Client: Which surface of the target does the binder cover?

Consultant: It covers a patch of helices and loops on a VapC toxin family PIN domain ribonuclease from Anaerolineales, where nonpolar side chains lie among charged ones. Every structure and binding outcome here is a computed prediction, with nothing measured.

Client: The target sequence is MKKTLLDSSFLFALINQKDANHAACVAVARDTMLHKTILVTVIPETCYLLHRWLGHGVMRAFIQNLQDPIWQIEQIQPQDWARVDELLTQYADARLDLVDATLVAAAERLNIETILTLDQRDFRLIRPKHVEYFSILPEQK

The starting minibinder, our first baseline, is MTERFTLTIDGQEIDVVAELADDGKTLDVTAKFDDADADDYQDFVDQVKARFGDARVGFIAFSDDGTVLLVIEPA

Backbone model:
Amino acid sequence: MKKTLLDSSFLFALINQKDANHAACVAVARDTMLHKTILVTVIPETCYLLHRWLGHGVMRAFIQNLQDPIWQIEQIQPQDWARVDELLTQYADARLDLVDATLVAAAERLNIETILTLDQRDFRLIRPKHVEYFSILPEQK
Amino acid sequence: MTERFTLTIDGQEIDVVAELADDGKTLDVTAKFDDADADDYQDFVDQVKARFGDARVGFIAFSDDGTVLLVIEPA
Repeated sequence: MKKTLLDSSFLFALINQKDANHAACVAVARDTMLHKTILVTVIPETCYLLHRWLGHGVMRAFIQNLQDPIWQIEQIQPQDWARVDELLTQYADARLDLVDATLVAAAERLNIETILTLDQRDFRLIRPKHVEYFSILPEQK
Repeated sequence: MTERFTLTIDGQEIDVVAELADDGKTLDVTAKFDDADADDYQDFVDQVKARFGDARVGFIAFSDDGTVLLVIEPA
């Protein structure tokens, strides 16, 4: 199984059936050859979007779904913060946000090469330490 | 294959459609809720899992018209 990290844009589009990218995210999410990891920093960001656009009940349903063993929940480790600081400094002109920086740091620590995101451009600009560049799914046209 | 059935959730009968996805492994289980909360969605998930032999839940998706998509992998 290939290890992947999910960001909030992917999760929101997966959960919101009216999102233009919903079908593409569903196709990726149903691939049982992908191991799906949610970094803890992604959860509040996803919940904010779900609450704002789909309501409190959908946000609660997402939290209940996180208890399903299909999702591996990854914590931030103490060493990740030093790497996040470096990334925020290196990519300040691109305005790299905190959650994206934590995803890069966790991906490097876990040797994860594939990011599930709709922000393909943002992640393609990043040069991580463990691979030349991230693989991004779903593929964009 | 398409299977149609009803479930009782919060005292209401809900029409459910389960349809085998193009991958031949997962089912797209759809229903429309009129006024549901998170407990109703969880009851729906639990009943669908039980119907399909302790199926694994993939994910659940929503729309603002009350339509719910539950993707499962049958045991």

What is the binder swap Phe62→Met likely to do to binding?

Consultant: Likely diminish it. On the binder's fourth strand, Phe62 pairs its backbone with target Ile15 and Gln17 and packs against target Ile15, Val58 and Ala61. Methionine yields no reliable pose, so its contacts are unknown, but a flexible chain may replace the flat ring poorly.

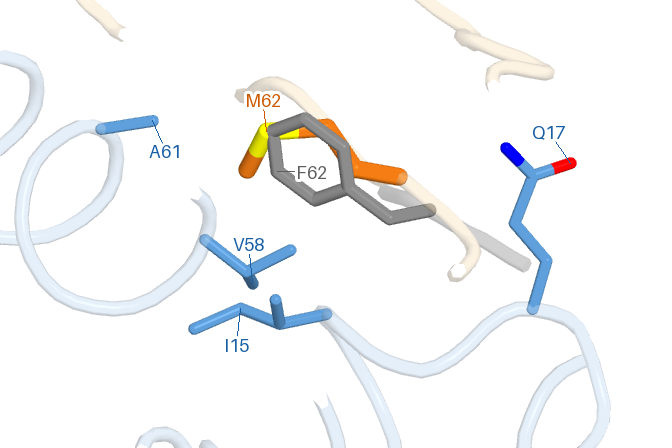
Phe62→Met beside target Ile15, Gln17, Val58 and Ala61, with the old side chain gray, the new one orange and target residues blue. Throughout, dashed lines are the polar contacts of just the one model drawn; some don't hold up in repeat predictions, and the text doesn't count them.

Client: Rank Val71→Asp against the baseline: which binds more strongly?

Consultant: The baseline, by prediction. This fifth-strand valine only grazes target Arg30. Aspartate forms a salt bridge with it, but binder Phe59 loses target Ala29. The charge may unsettle the neighboring nonpolar packing.

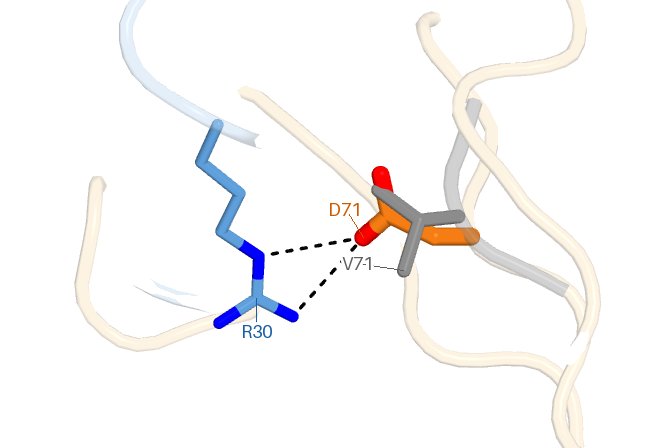
Val71→Asp beside target Arg30.

Client: Is Thr26→Ile likely to gain or lose affinity?

Consultant: Likely to lose it. This loop threonine hydrogen-bonds to target Arg30, while isoleucine, lacking a hydroxyl, holds no steady contact. New contacts from binder Leu27, Leu69 and Val71 apparently don't compensate.

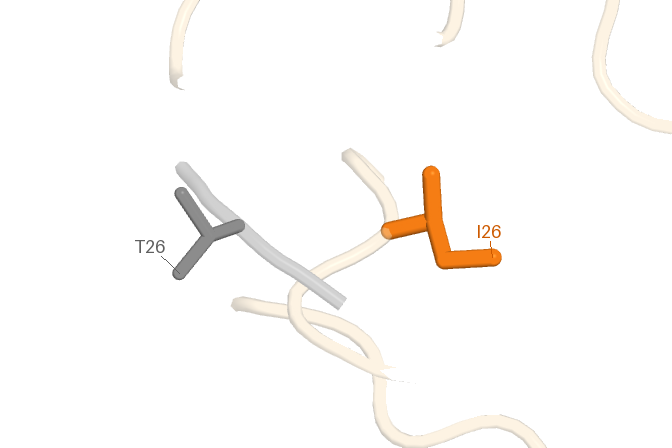
Thr26→Ile, with the old binder laid onto the new pose and no target residue near enough to draw.

Client: Following Glu73→Phe, how does the binder compare with the baseline?

Consultant: It is predicted to bind better, and becomes the baseline. The loop glutamate only brushes target Thr32, whereas phenylalanine packs against target Arg30, Thr32 and Ile70, probably covering their nonpolar parts. Binder Gly58 also gains a backbone hydrogen bond to target Asn65, and binder Ser63 meets target Gln17.

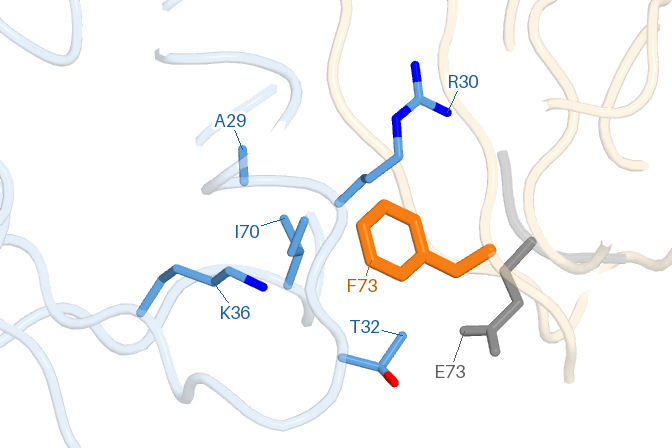
Glu73→Phe among target Ala29, Arg30, Thr32, Lys36 and Ile70.

Client: What is Phe62→Val likely to do?

Consultant: Likely diminish binding greatly. The backbone pairing survives, but valine packs on target Leu54 and Val58, giving up target Ile15 and Ala61. Binder Ile60 and Ser63 lose contacts too. Taken with methionine, this suggests the site needs the ring's size and shape.

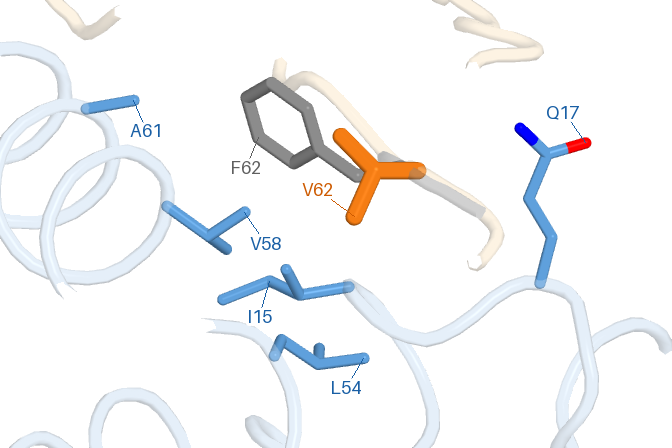
Phe62→Val among target Ile15, Gln17, Leu54, Val58 and Ala61.

Client: Which ranks higher, Lys49→Ala or the baseline?

Consultant: Neither; they look equivalent in the predictions. Neither side chain at this first-helix position holds a steady target contact, which may explain the tolerance, although binder Ile60 and Ser63 lose some packing. Lysine stays.

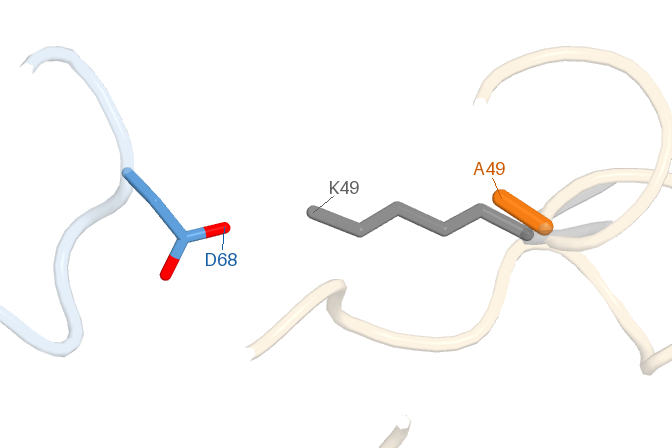
Lys49→Ala near target Asp68.

Client: Would Thr26→Glu gain or lose affinity?

Consultant: It is likely to lose a great deal. Glutamate trades threonine's hydrogen bond for a salt bridge to target Arg30. However, binder Phe73 comes off that arginine, and binder Gly58 and Ser63 lose their recent contacts. The longer, charged chain may disturb the surrounding fit.

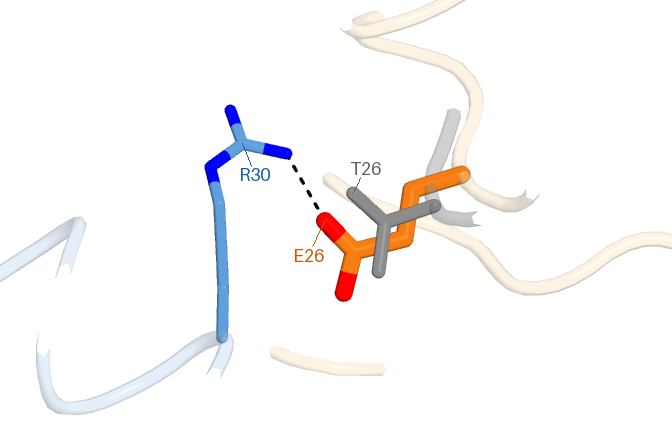
Thr26→Glu beside target Arg30.

Client: How does the binder compare after Val57→His?

Consultant: It is expected to bind comparably, so valine stays. The loop valine hardly reaches target Asp68, while histidine rests on target Pro69 and Ile70. Binder Tyr41 and Phe59 gain packing and binder Ile60 loses target Asn65, with no evident net benefit.

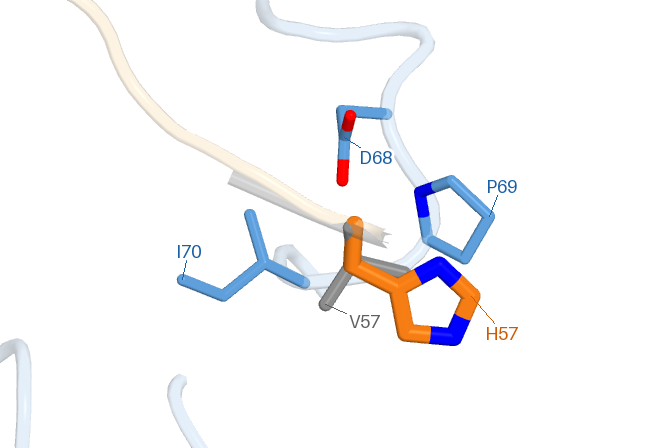
Val57→His near target Asp68, Pro69 and Ile70.

Client: What is the binder's Ala61→Glu likely to do?

Consultant: Likely weaken binding sharply. This fourth-strand alanine nestles against target Ile15 and Gln17, with a backbone hydrogen bond to the latter. Glutamate keeps that bond and adds one to target His22, but leaves Ile15. Binder Phe59 loses target Val26, and binder Phe73 loses target Arg30. The space seems ill suited to a long, charged group.

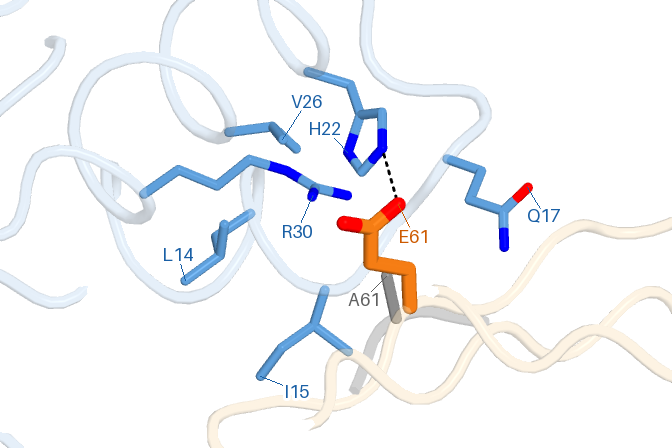
Binder Ala61→Glu among target Leu14, Ile15, Gln17, His22, Val26 and Arg30.

Client: Rank Ala61→Leu, at the same position, against the baseline.

Consultant: The baseline is predicted to bind more strongly. Leucine keeps alanine's contacts and adds target Leu14 and His22. Yet binder Phe59 shifts from target Val26 toward Trp71, and binder Thr26 loses its bond to target Arg30. Even nonpolar bulk seems to displace neighbors here.

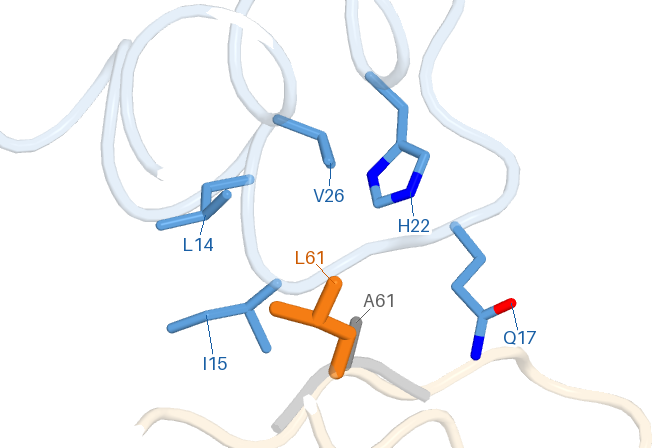
Binder Ala61→Leu among target Leu14, Ile15, Gln17, His22 and Val26.

Client: Is Asp23→Glu likely to gain or lose affinity?

Consultant: Likely to lose it. The loop aspartate is just within reach of target Arg30; glutamate makes no lasting contact, and binder Thr26 loses its hydrogen bond to that arginine. With charge unchanged, the extra length may be upsetting the loop.

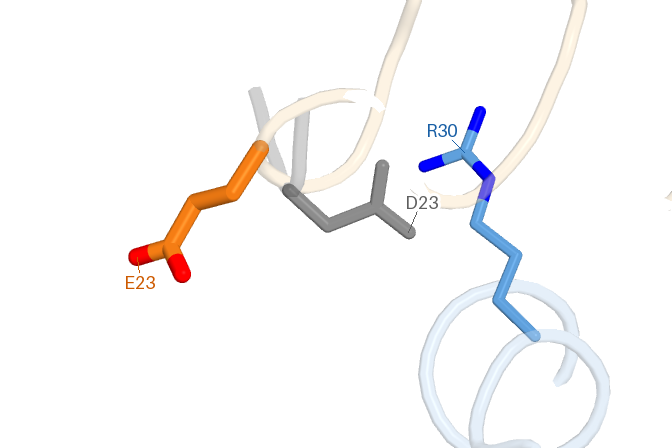
Asp23→Glu near target Arg30.

Client: Following Val57→Arg, how does the binder compare?

Consultant: It binds better in the predictions and is the new baseline. Arginine reaches target Pro69 and Ile70, which valine does not. Binder Phe59 gains target Ile70, while binder Ala61 loses packing on target Gln17. Histidine reaches the same pair without benefit, so those contacts don't explain the gain. Positive charge near target Asp68 might help, though this arginine shows no salt bridge.

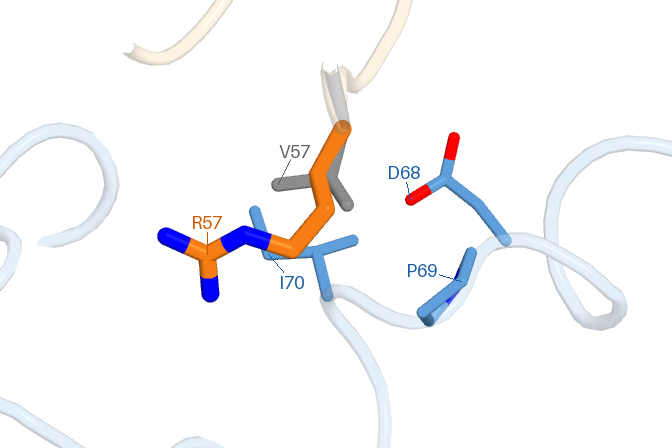
Val57→Arg near target Asp68, Pro69 and Ile70.

Client: What is Ala38→Asn likely to do?

Consultant: Likely diminish binding. This first-helix alanine packs on target Arg60. Asparagine keeps that contact and adds target Gln64, so the contacts offer no clear explanation. Perhaps the amide is partly buried without a hydrogen-bond partner.

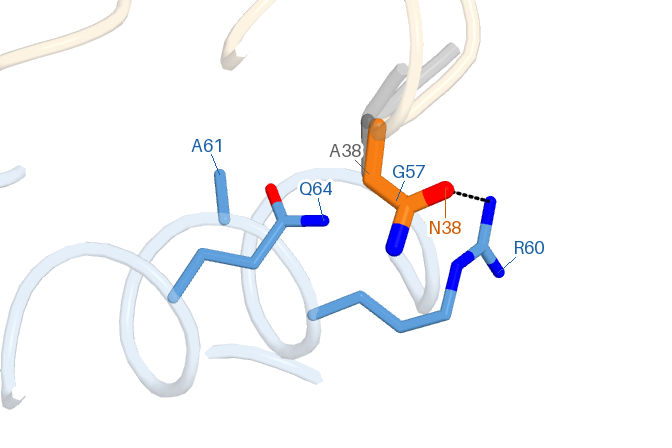
Ala38→Asn near target Gly57, Arg60, Ala61 and Gln64.

Client: Which binds more strongly, binder Ala61→Ser or the baseline?

Consultant: The baseline is expected to. Serine retains the packing on target Ile15 and the backbone bond to target Gln17, but binder Phe73 loses target Arg30. Alongside glutamate and leucine, this suggests the position prefers something both small and nonpolar.

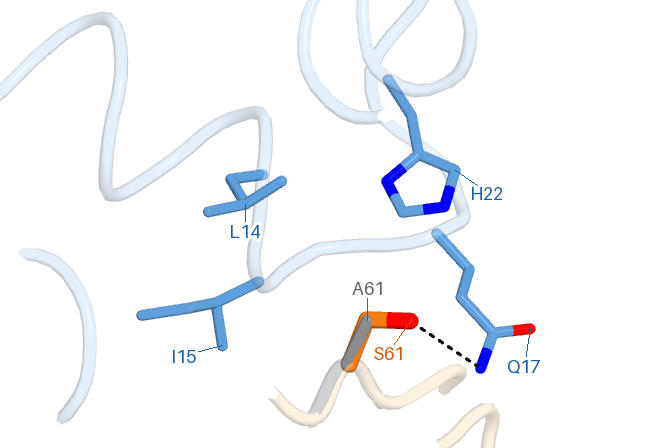
Binder Ala61→Ser among target Leu14, Ile15, Gln17 and His22.

Client: Does Val68→His stand to gain or lose affinity?

Consultant: It is likely to lose heavily. On the fifth strand, both side chains merely skim target Gln17, but binder Asp39 loses its salt bridge to target Arg60. Valine suits strands well, so the damage may come indirectly, through the binder's fold.

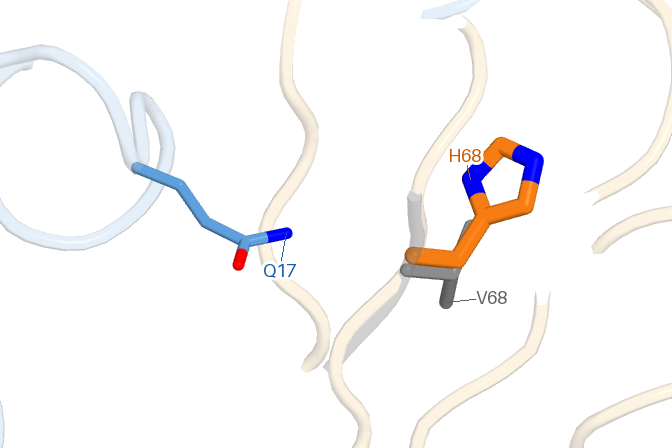
Val68→His near target Gln17.

Client: How does the binder compare after Thr26→Val?

Consultant: It is predicted to bind far worse. Valine resembles threonine in shape but cannot make its hydrogen bond to target Arg30. Binder Phe59 loses target Ile70, and binder Phe73 slides from target Thr32 toward Ala29. With isoleucine and glutamate also faring worse, a short side chain bearing a hydroxyl seems to matter.

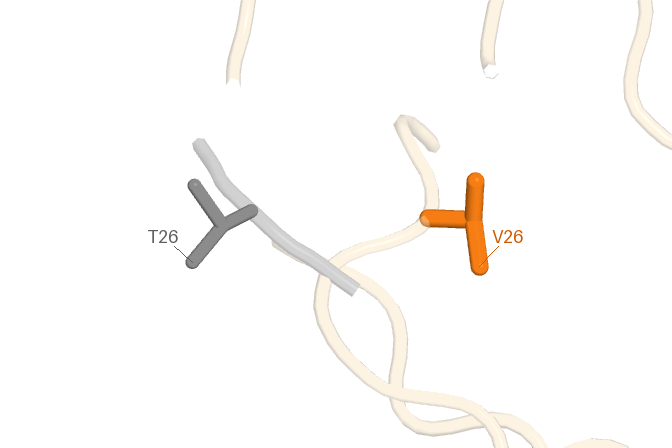
Binder Thr26→Val, with the old binder laid onto the new pose and no target residue near enough to draw.

Client: What is Tyr41→Asp likely to do?

Consultant: Likely diminish binding. Both residues sit in the first helix and scarcely meet target Ala61, so the contacts leave this unexplained. The ring may support the binder's own packing.

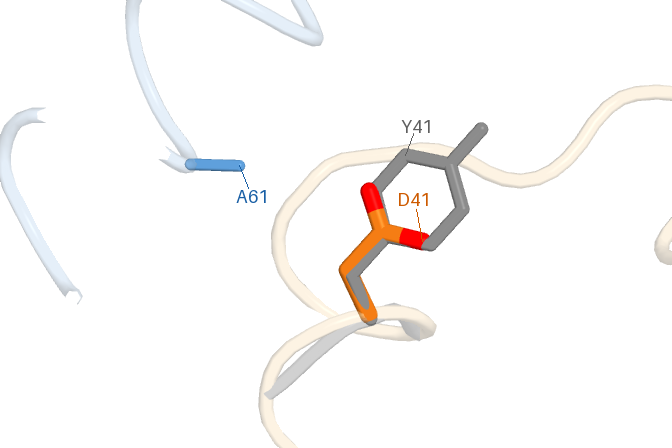
Tyr41→Asp near target Ala61.

Client: Rank Asp65→Gln against the baseline.

Consultant: Their predicted binding looks equivalent, so aspartate stays. Either loop residue only grazes target Lys18, suggesting this charge matters little. Binder Gln42 gains packing on target Gln64, and binder Thr67 a hydrogen bond to target Gln17, without evident benefit.

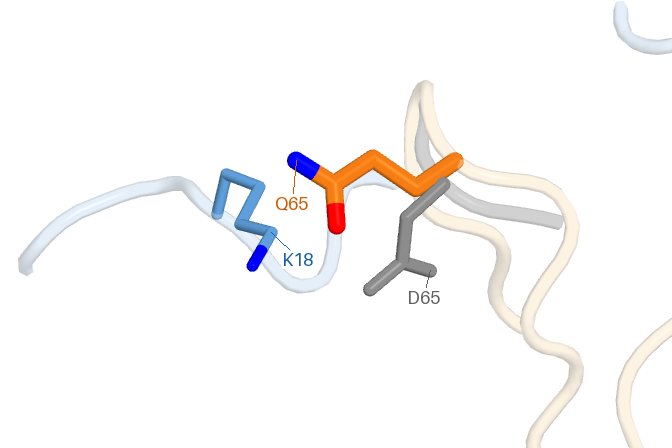
Asp65→Gln near target Lys18.

Client: Which design comes out best overall?

Consultant: The one carrying Glu73→Phe and Val57→Arg. It has a confidently modelled interface and is predicted to bind far better than the start. Its sequence is MTERFTLTIDGQEIDVVAELADDGKTLDVTAKFDDADADDYQDFVDQVKARFGDARRGFIAFSDDGTVLLVIFPA

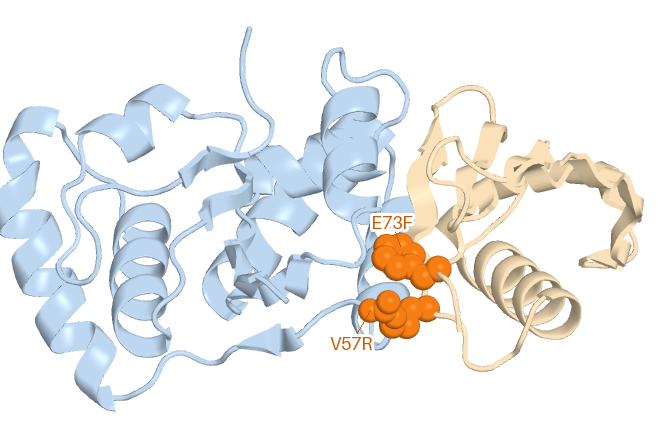
The final complex, with the target pale blue, the binder pale orange and the side chains that differ from the start as orange spheres.

Client: So what does this target want from a binder?

Consultant: The predictions favor a strand that pairs with target Ile15 and Gln17, carrying a small, nonpolar Ala61 and an aromatic Phe62. On that strand, binder Phe59, never swapped itself, covers target Leu14, Val26, Ala29, Ile70 and Trp71. Binder Phe73 and Arg57 extend the coverage around target Ile70.

At target Arg30, they favor the hydroxyl of binder Thr26, with the shorter acid at binder position 23. The final model also has salt bridges from binder Asp28, Asp39, Lys49 and Asp64 to target Arg30, Arg60, Asp68 and Lys18 respectively. Of those binder residues, only Lys49 is swapped in any step, with little effect on an earlier baseline.

They favor keeping binder Ala38, Tyr41 and Val68 despite their modest contacts, and avoiding bulk or polarity at binder position 61 and new acids at binder positions 26 and 71. An added salt bridge or contact can still come with weaker predicted binding when the neighboring packing is lost.